# Designing a minibinder against an Ensifer nodulation protein

The target is a nodulation protein from Ensifer, possibly just one domain of it.

Target sequence: METQSRGGLKNDGLQAALRRFPDKPLRIRQLMLGSESFRGLCEDLALAERALATIDTFEADVREERRREFEELIVSLADELNQFLT

The site is mostly helical, with leucines and phenylalanines set among charged residues. The binder has 93 residues and faces it mainly with helices 1 and 4.

Starting binder: MSEKIEEILDDLKVEIILLERRIHRKNFSSPRKLKSKLKEIIDVLKNSGDKEKVIEIYKEFKKILKKFVDEDDSLVKDIIKSLEKLVDIVEKQ

Here is the predicted structure of the unmutated complex.
């Protein structure tokens, strides 16, 4: 198992994209170099995934609402990324 | 210090992304202005660390948020709470 957490960097957008689309690593790296839009989506995806992974840090009374919102956000971002990759 | 600030900034970024997507179809510009103000705070922290400038931008951020969004909204409350944590840390530096 390779190290998945890069920790202290501002975002792990490349790793988030590679996890979601492991069959297209070269195309992902090309887009990371050539497209600010793709980089931004990957960064947002990494932020959303991190928020969901740390959902317990949200107040208990909104936690389930936030979980649902982050899950929907992740699906939407993954769909947008898929459009770049097809 | 820097790690804690980065965690708070990440929370603010994702909360603003949620707000933007929640109201995108109502032609509100509030999330874009908030995103811009957060970038200003990040730039000040990276370049000068000027506490008074961060507080000034924070006050503008709150005005934008109060003007365009219901303060009783739980997401708005979370954004305000995250921003207050950031300012508290910056003031203690």
């Amino acid at each position: 198992m390779e190290t998945q957490s890069r920790g202290g960097l501002k975002n792990d957008g490349l790793q988030a994209a590679l996890r979601r689309f492991p069959d297209k690593p070269l195309r992902i790296r090309q887009l990371m170099l050539g497209s600010e839009s793709f980089r931004g989506l990957c960064e947002d995806l990494a932020l959303a995934e991190r928020a969901l992974a740390t959902i317990d840090t949200f107040e208990a009374d909104v936690r389930e609402e936030r979980r649902r919102e982050f899950e929907e956000l992740i699906v939407s971002l993954a769909d947008e990324l898929n459009q770049f990759l097809t | 210090m820097s790690e804690k600030i980065e965690e708070i900034l990440d929370d603010l970024k994702v909360e603003i992304i949620l707000l933007e997507r929640r109201i995108h179809r109502k032609n509100f510009s509030s999330p874009r202005k908030l995103k811009s103000k957060l970038k200003e705070i990040i730039d000040v922290l990276k370049n000068s660390g000027d506490k008074e400038k961060v507080i000034e931008i924070y006050k503008e951020f709150k005005k934008i948020l109060k003007k365009f969004v219901d303060e009783d909204d739980s997401l708005v409350k979370d954004i305000i709470k995250s921003l207050e944590k950031l300012v508290d840390i910056v003031e203690k530096q």

All structures and effects here come from computed comparisons of modelled interfaces, not from measurement. Every substitution is in the binder, and each mutant is built on the baseline, the best design so far.

## 1. L75F

Q: What does L75F do in helix 4?

A: Predicted affinity falls sharply. Leu75 lies against target Arg66, but the mutant has no reliable pose. The rigid ring may be hard to accommodate here. Leucine stays.

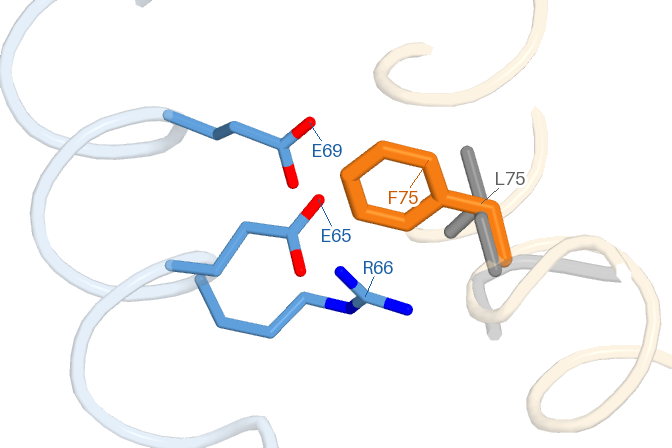
L75F, overlaid on the earlier pose, near target Glu65, Arg66 and Glu69 (old side chain gray, new orange, target blue). Throughout, dashed lines are the polar contacts of just the one model drawn; some don't hold up in repeat predictions, and the text doesn't count them.

## 2. L18E and L75M

Q: How do L18E and L75M fare together?

A: They are predicted to weaken binding greatly and are discarded. Leu18, in helix 1, touches target Glu69, Phe70 and Leu73, and the mutant cannot be placed with confidence. A carboxylate plausibly suits that oily, partly acidic patch poorly, but Met75 may share the blame.

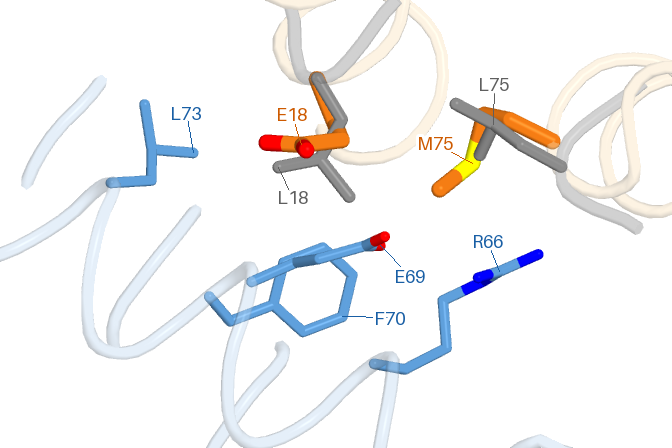
L18E and L75M with target Arg66, Glu69, Phe70 and Leu73.

## 3. K13R

Q: Does K13R, in helix 1, matter?

A: Predicted binding is essentially unchanged. Either side chain rests on target Leu47, presumably through its hydrocarbon portion, so the type of charged tip seems unimportant. The baseline stands.

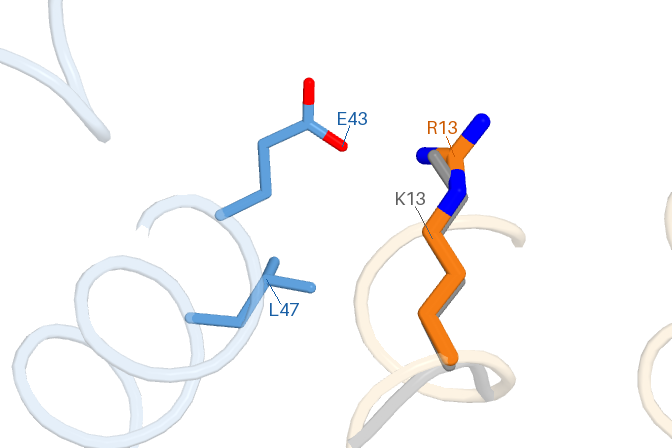
K13R beside target Glu43 and Leu47.

## 4. R21Q and S74V

Q: What follows from R21Q with S74V?

A: The predicted effect is negative, so neither is kept. Arg21, in helix 1, lies on target Leu73, hydrogen-bonds to Ser76 and forms a salt bridge with Glu80. Ser74, in helix 4, hydrogen-bonds to target Arg66. The mutant lacks both the charge and the hydroxyl, and its pose is uncertain; either loss could be responsible.

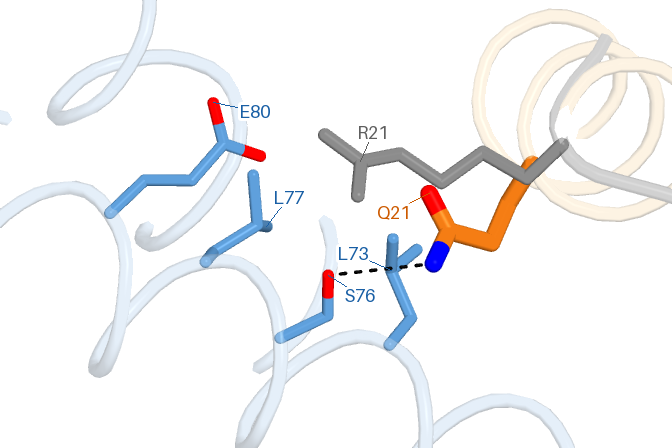
R21Q with target Leu73, Ser76, Leu77 and Glu80.

## 5. D11Q

Q: And D11Q, in helix 1?

A: Predicted affinity rises. Asp11 has no lasting target contact, whereas Gln11 grazes target Phe58, and binder Lys35 gains a salt bridge to target Asp44. A longer, neutral side chain may sit more comfortably by the aromatic ring. This becomes the baseline.

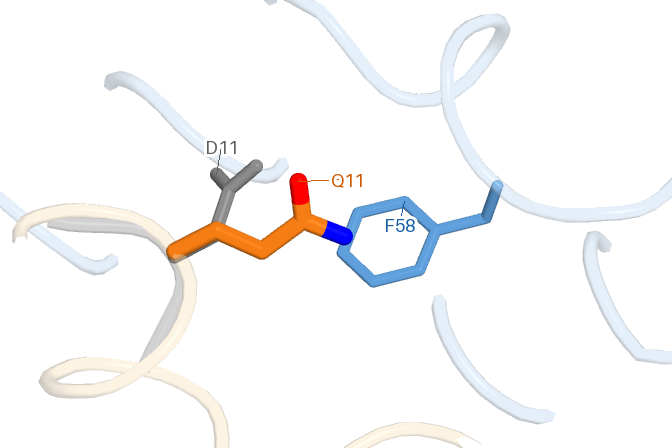
D11Q near target Phe58.

## 6. D10I and L18A

Q: What happens when helix 1 takes D10I and L18A?

A: Predicted binding holds about level. Asp10's salt bridge to target Arg50 gives way to packing by isoleucine, and Ala18 loses leucine's contacts. Meanwhile, binder Glu7 and Gln11 engage target Thr57, perhaps compensating. The pair is not adopted.

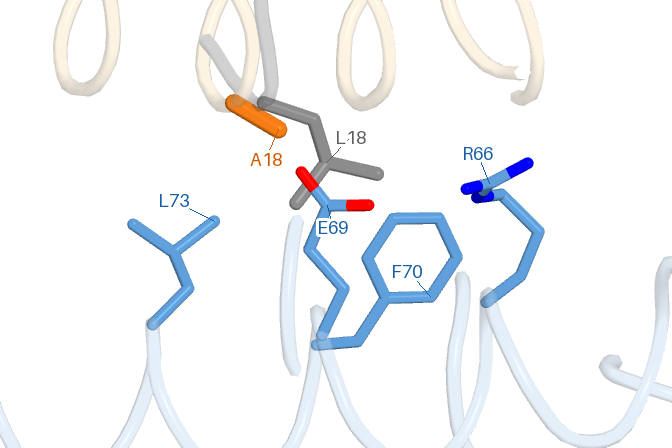
L18A with target Arg66, Glu69, Phe70 and Leu73.

## 7. R22Q

Q: How does the complex respond to R22Q in helix 1?

A: The substitution is predicted to destabilize it. Arg22 pairs with target Glu65 and Glu69, despite lying near the like-charged Arg66. Gln22 touches and hydrogen-bonds to Glu69, which apparently cannot replace the salt bridges in this setting. Arginine remains.

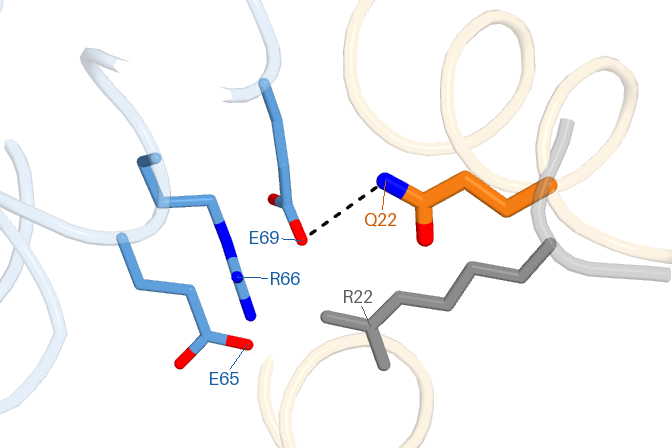
R22Q among target Glu65, Arg66 and Glu69.

## 8. R21L

Q: What about R21L on its own?

A: Predicted binding is greatly reduced, and the mutant is dropped. Arg21 contacts target Leu73 and hydrogen-bonds to Ser76; with leucine, no dependable pose emerges. Hydrophobicity alone seems insufficient without arginine's reach and polar tip.

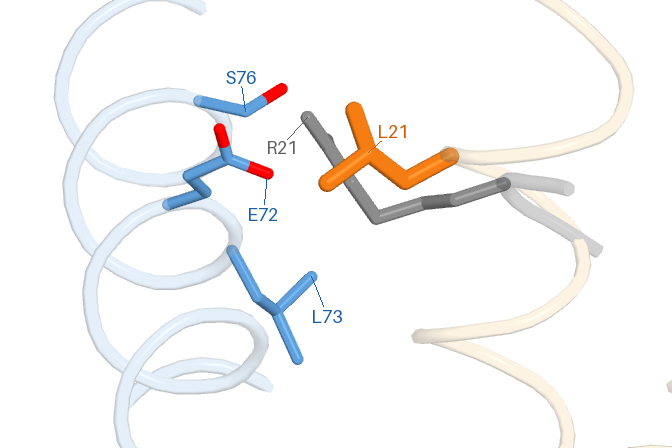
R21L near target Glu72, Leu73 and Ser76.

## 9. K13A and E15L

Q: Where do K13A and E15L, both in helix 1, take us?

A: They are predicted to strengthen binding, and both carry forward. Ala13 still meets target Leu47, while Leu15 packs against target Phe58, which glutamate only skims. The pose shifts: binder Gln11 hydrogen-bonds to target Thr57, backbone included, and binder Arg22 escapes the like charge of target Arg66. Leucine against an aromatic ring is an attractive explanation, though neither substitution is tested alone.

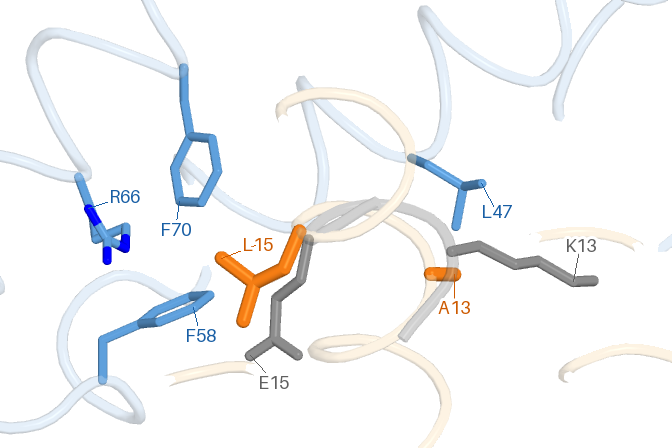
K13A and E15L with target Leu47, Phe58, Arg66 and Phe70.

## 10. E7N

Q: What comes of E7N, early in helix 1?

A: The predicted effect is neutral. Glu7 leans on target Thr57 and the shorter asparagine does not, suggesting that this contact contributes little. Glu7 stays.

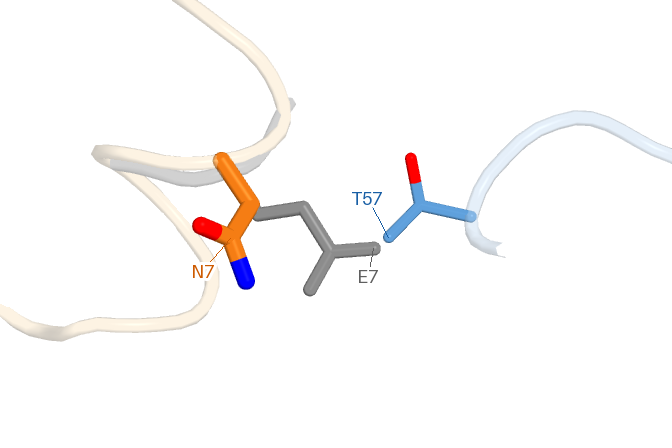
E7N near target Thr57.

## 11. N27G and E91V

Q: What do N27G, in a loop, and E91V, in helix 4, do?

A: Predicted binding is improved, giving a new baseline. Neither position holds a target contact before or after. Binder Leu15 gains packing against target Arg66, but the contacts do not explain how either substitution helps.

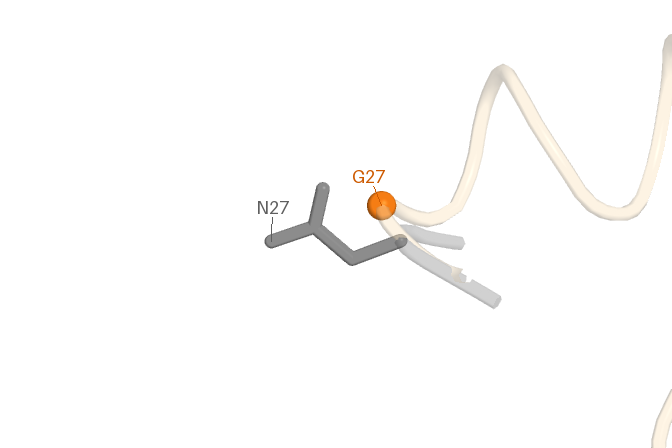
N27G, with no target residue close enough to draw.

## 12. F68Y and L75K

Q: How does F68Y combine with L75K?

A: Predicted affinity hardly moves, and the baseline is retained. Position 68, in helix 3, stays off the interface. Leu75 only brushes target Arg66; Lys75 brings a like charge near it but pairs with target Glu69. Binder Arg22 loses its own bridge to Glu69, Leu15 leaves target Phe58, and binder Leu38 meets target Leu9. Gains and losses seem to cancel.

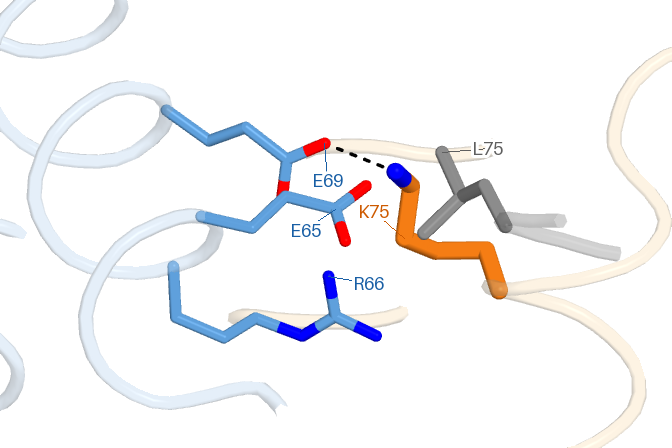
L75K with target Glu65, Arg66 and Glu69.

## 13. S48T and V54K

Q: What is the effect of S48T in helix 2 with V54K in helix 3?

A: The predicted effect is strongly negative, so both are discarded. Neither position steadily touches the target in either design, leaving contacts no answer to offer. Disturbed packing within the binder is one possibility.

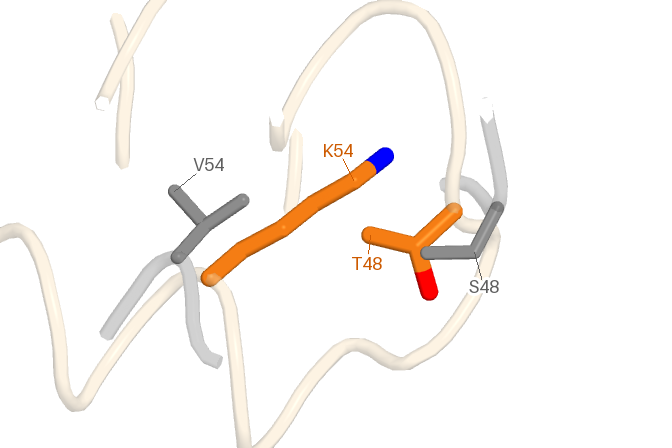
S48T and V54K, with the old binder overlaid on the new pose and no target residue near enough to show.

## 14. E7D and R21M

Q: What if we make E7D and R21M?

A: Predicted affinity falls steeply, and the baseline stays. Met21 keeps target Leu73 but gives up arginine's contacts with Leu77, Ser76 and Glu80. Asp7 leaves target Thr57 and grazes target Lys10, and binder Gln11 loses its Thr57 hydrogen bonds. New contacts elsewhere, including with target Leu47, do not compensate. Since E7N is tolerated and R21L is not, position 21 is the likelier cause.

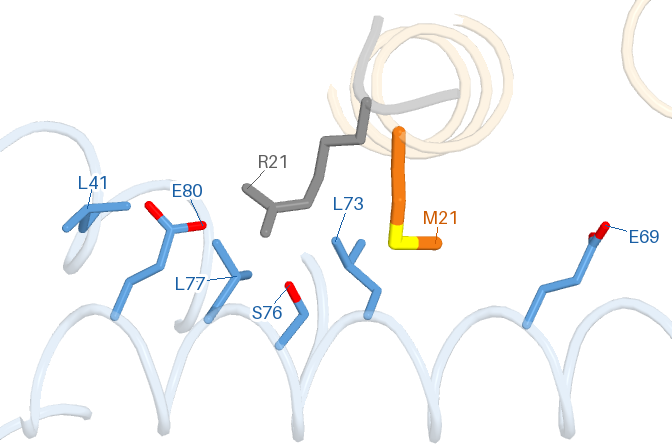
R21M with target Leu73, Ser76, Leu77 and Glu80.

## 15. R22Y and D78S

Q: How do R22Y and, in helix 4, D78S play out?

A: Predicted binding is about the same, so neither is adopted. Tyr22 loses arginine's bridge to target Glu69, and Ser78 replaces a salt bridge to target Arg66 with hydrogen bonds. The pose shifts, moving binder Glu7 and Gln11 from target Thr57 to Thr54 and Ala51, respectively. This rearrangement may explain why losing Arg22 is tolerated here.

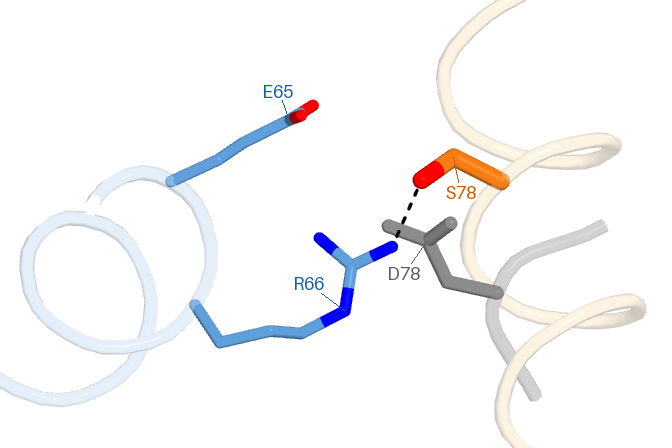
D78S near target Glu65 and Arg66, with the old binder overlaid on the new pose.

## 16. I17L and R21P

Q: What do I17L and R21P do in helix 1?

A: They are predicted to destabilize the complex severely and are not kept. Leu17 preserves isoleucine's packing on target Asp44, Leu47 and Leu73. Pro21 loses all of arginine's contacts, and binder Glu7 and Gln11 release target Thr57. Proline, which also disrupts helices, is the main suspect.

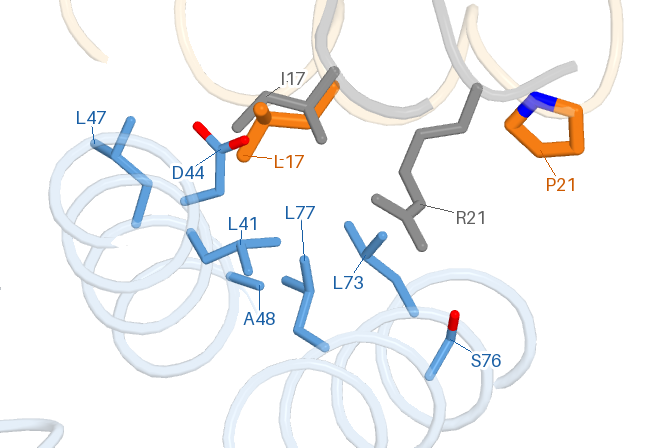
I17L and R21P with target Asp44, Leu47, Leu73, Ser76 and Leu77.

## What this target wants

The best design carries D11Q, K13A, E15L, N27G and E91V. Its modelled interface is confident, and its predicted binding is greatly improved over the start.

Final binder: MSEKIEEILDQLAVLIILLERRIHRKGFSSPRKLKSKLKEIIDVLKNSGDKEKVIEIYKEFKKILKKFVDEDDSLVKDIIKSLEKLVDIVVKQ

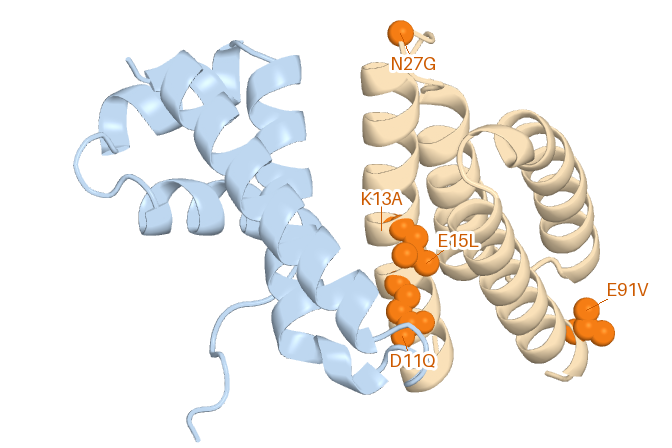
The final complex, with the target pale blue, the binder pale orange and side chains that differ from the start as orange spheres.

The predictions favor a hydrophobic face on helix 1. Binder Val14, Leu15, Ile17 and Leu18 cover target Leu47, Ala51, Phe58, Phe70 and Leu73, and alanine suffices at position 13. Position 11 favors neutral glutamine, which hydrogen-bonds to target Thr57.

The clearest preference is arginine at position 21, its stem on target Leu73 and Leu77 and its tip at Ser76 and Glu80. Every mutant replacing it is predicted to weaken binding. Complementary charges surround this face: binder Asp10, Arg22, Lys35, Asp78 and Lys85 pair with target Arg50, Glu69, Asp44, Arg66 and Glu59, respectively, though some of these bridges can be traded away.

The predictions argue against replacing Arg21, and against glutamine at 22 or phenylalanine at 75. They also disfavor the pairs L18E with L75M and S48T with V54K, the latter a reminder that positions off the interface can matter.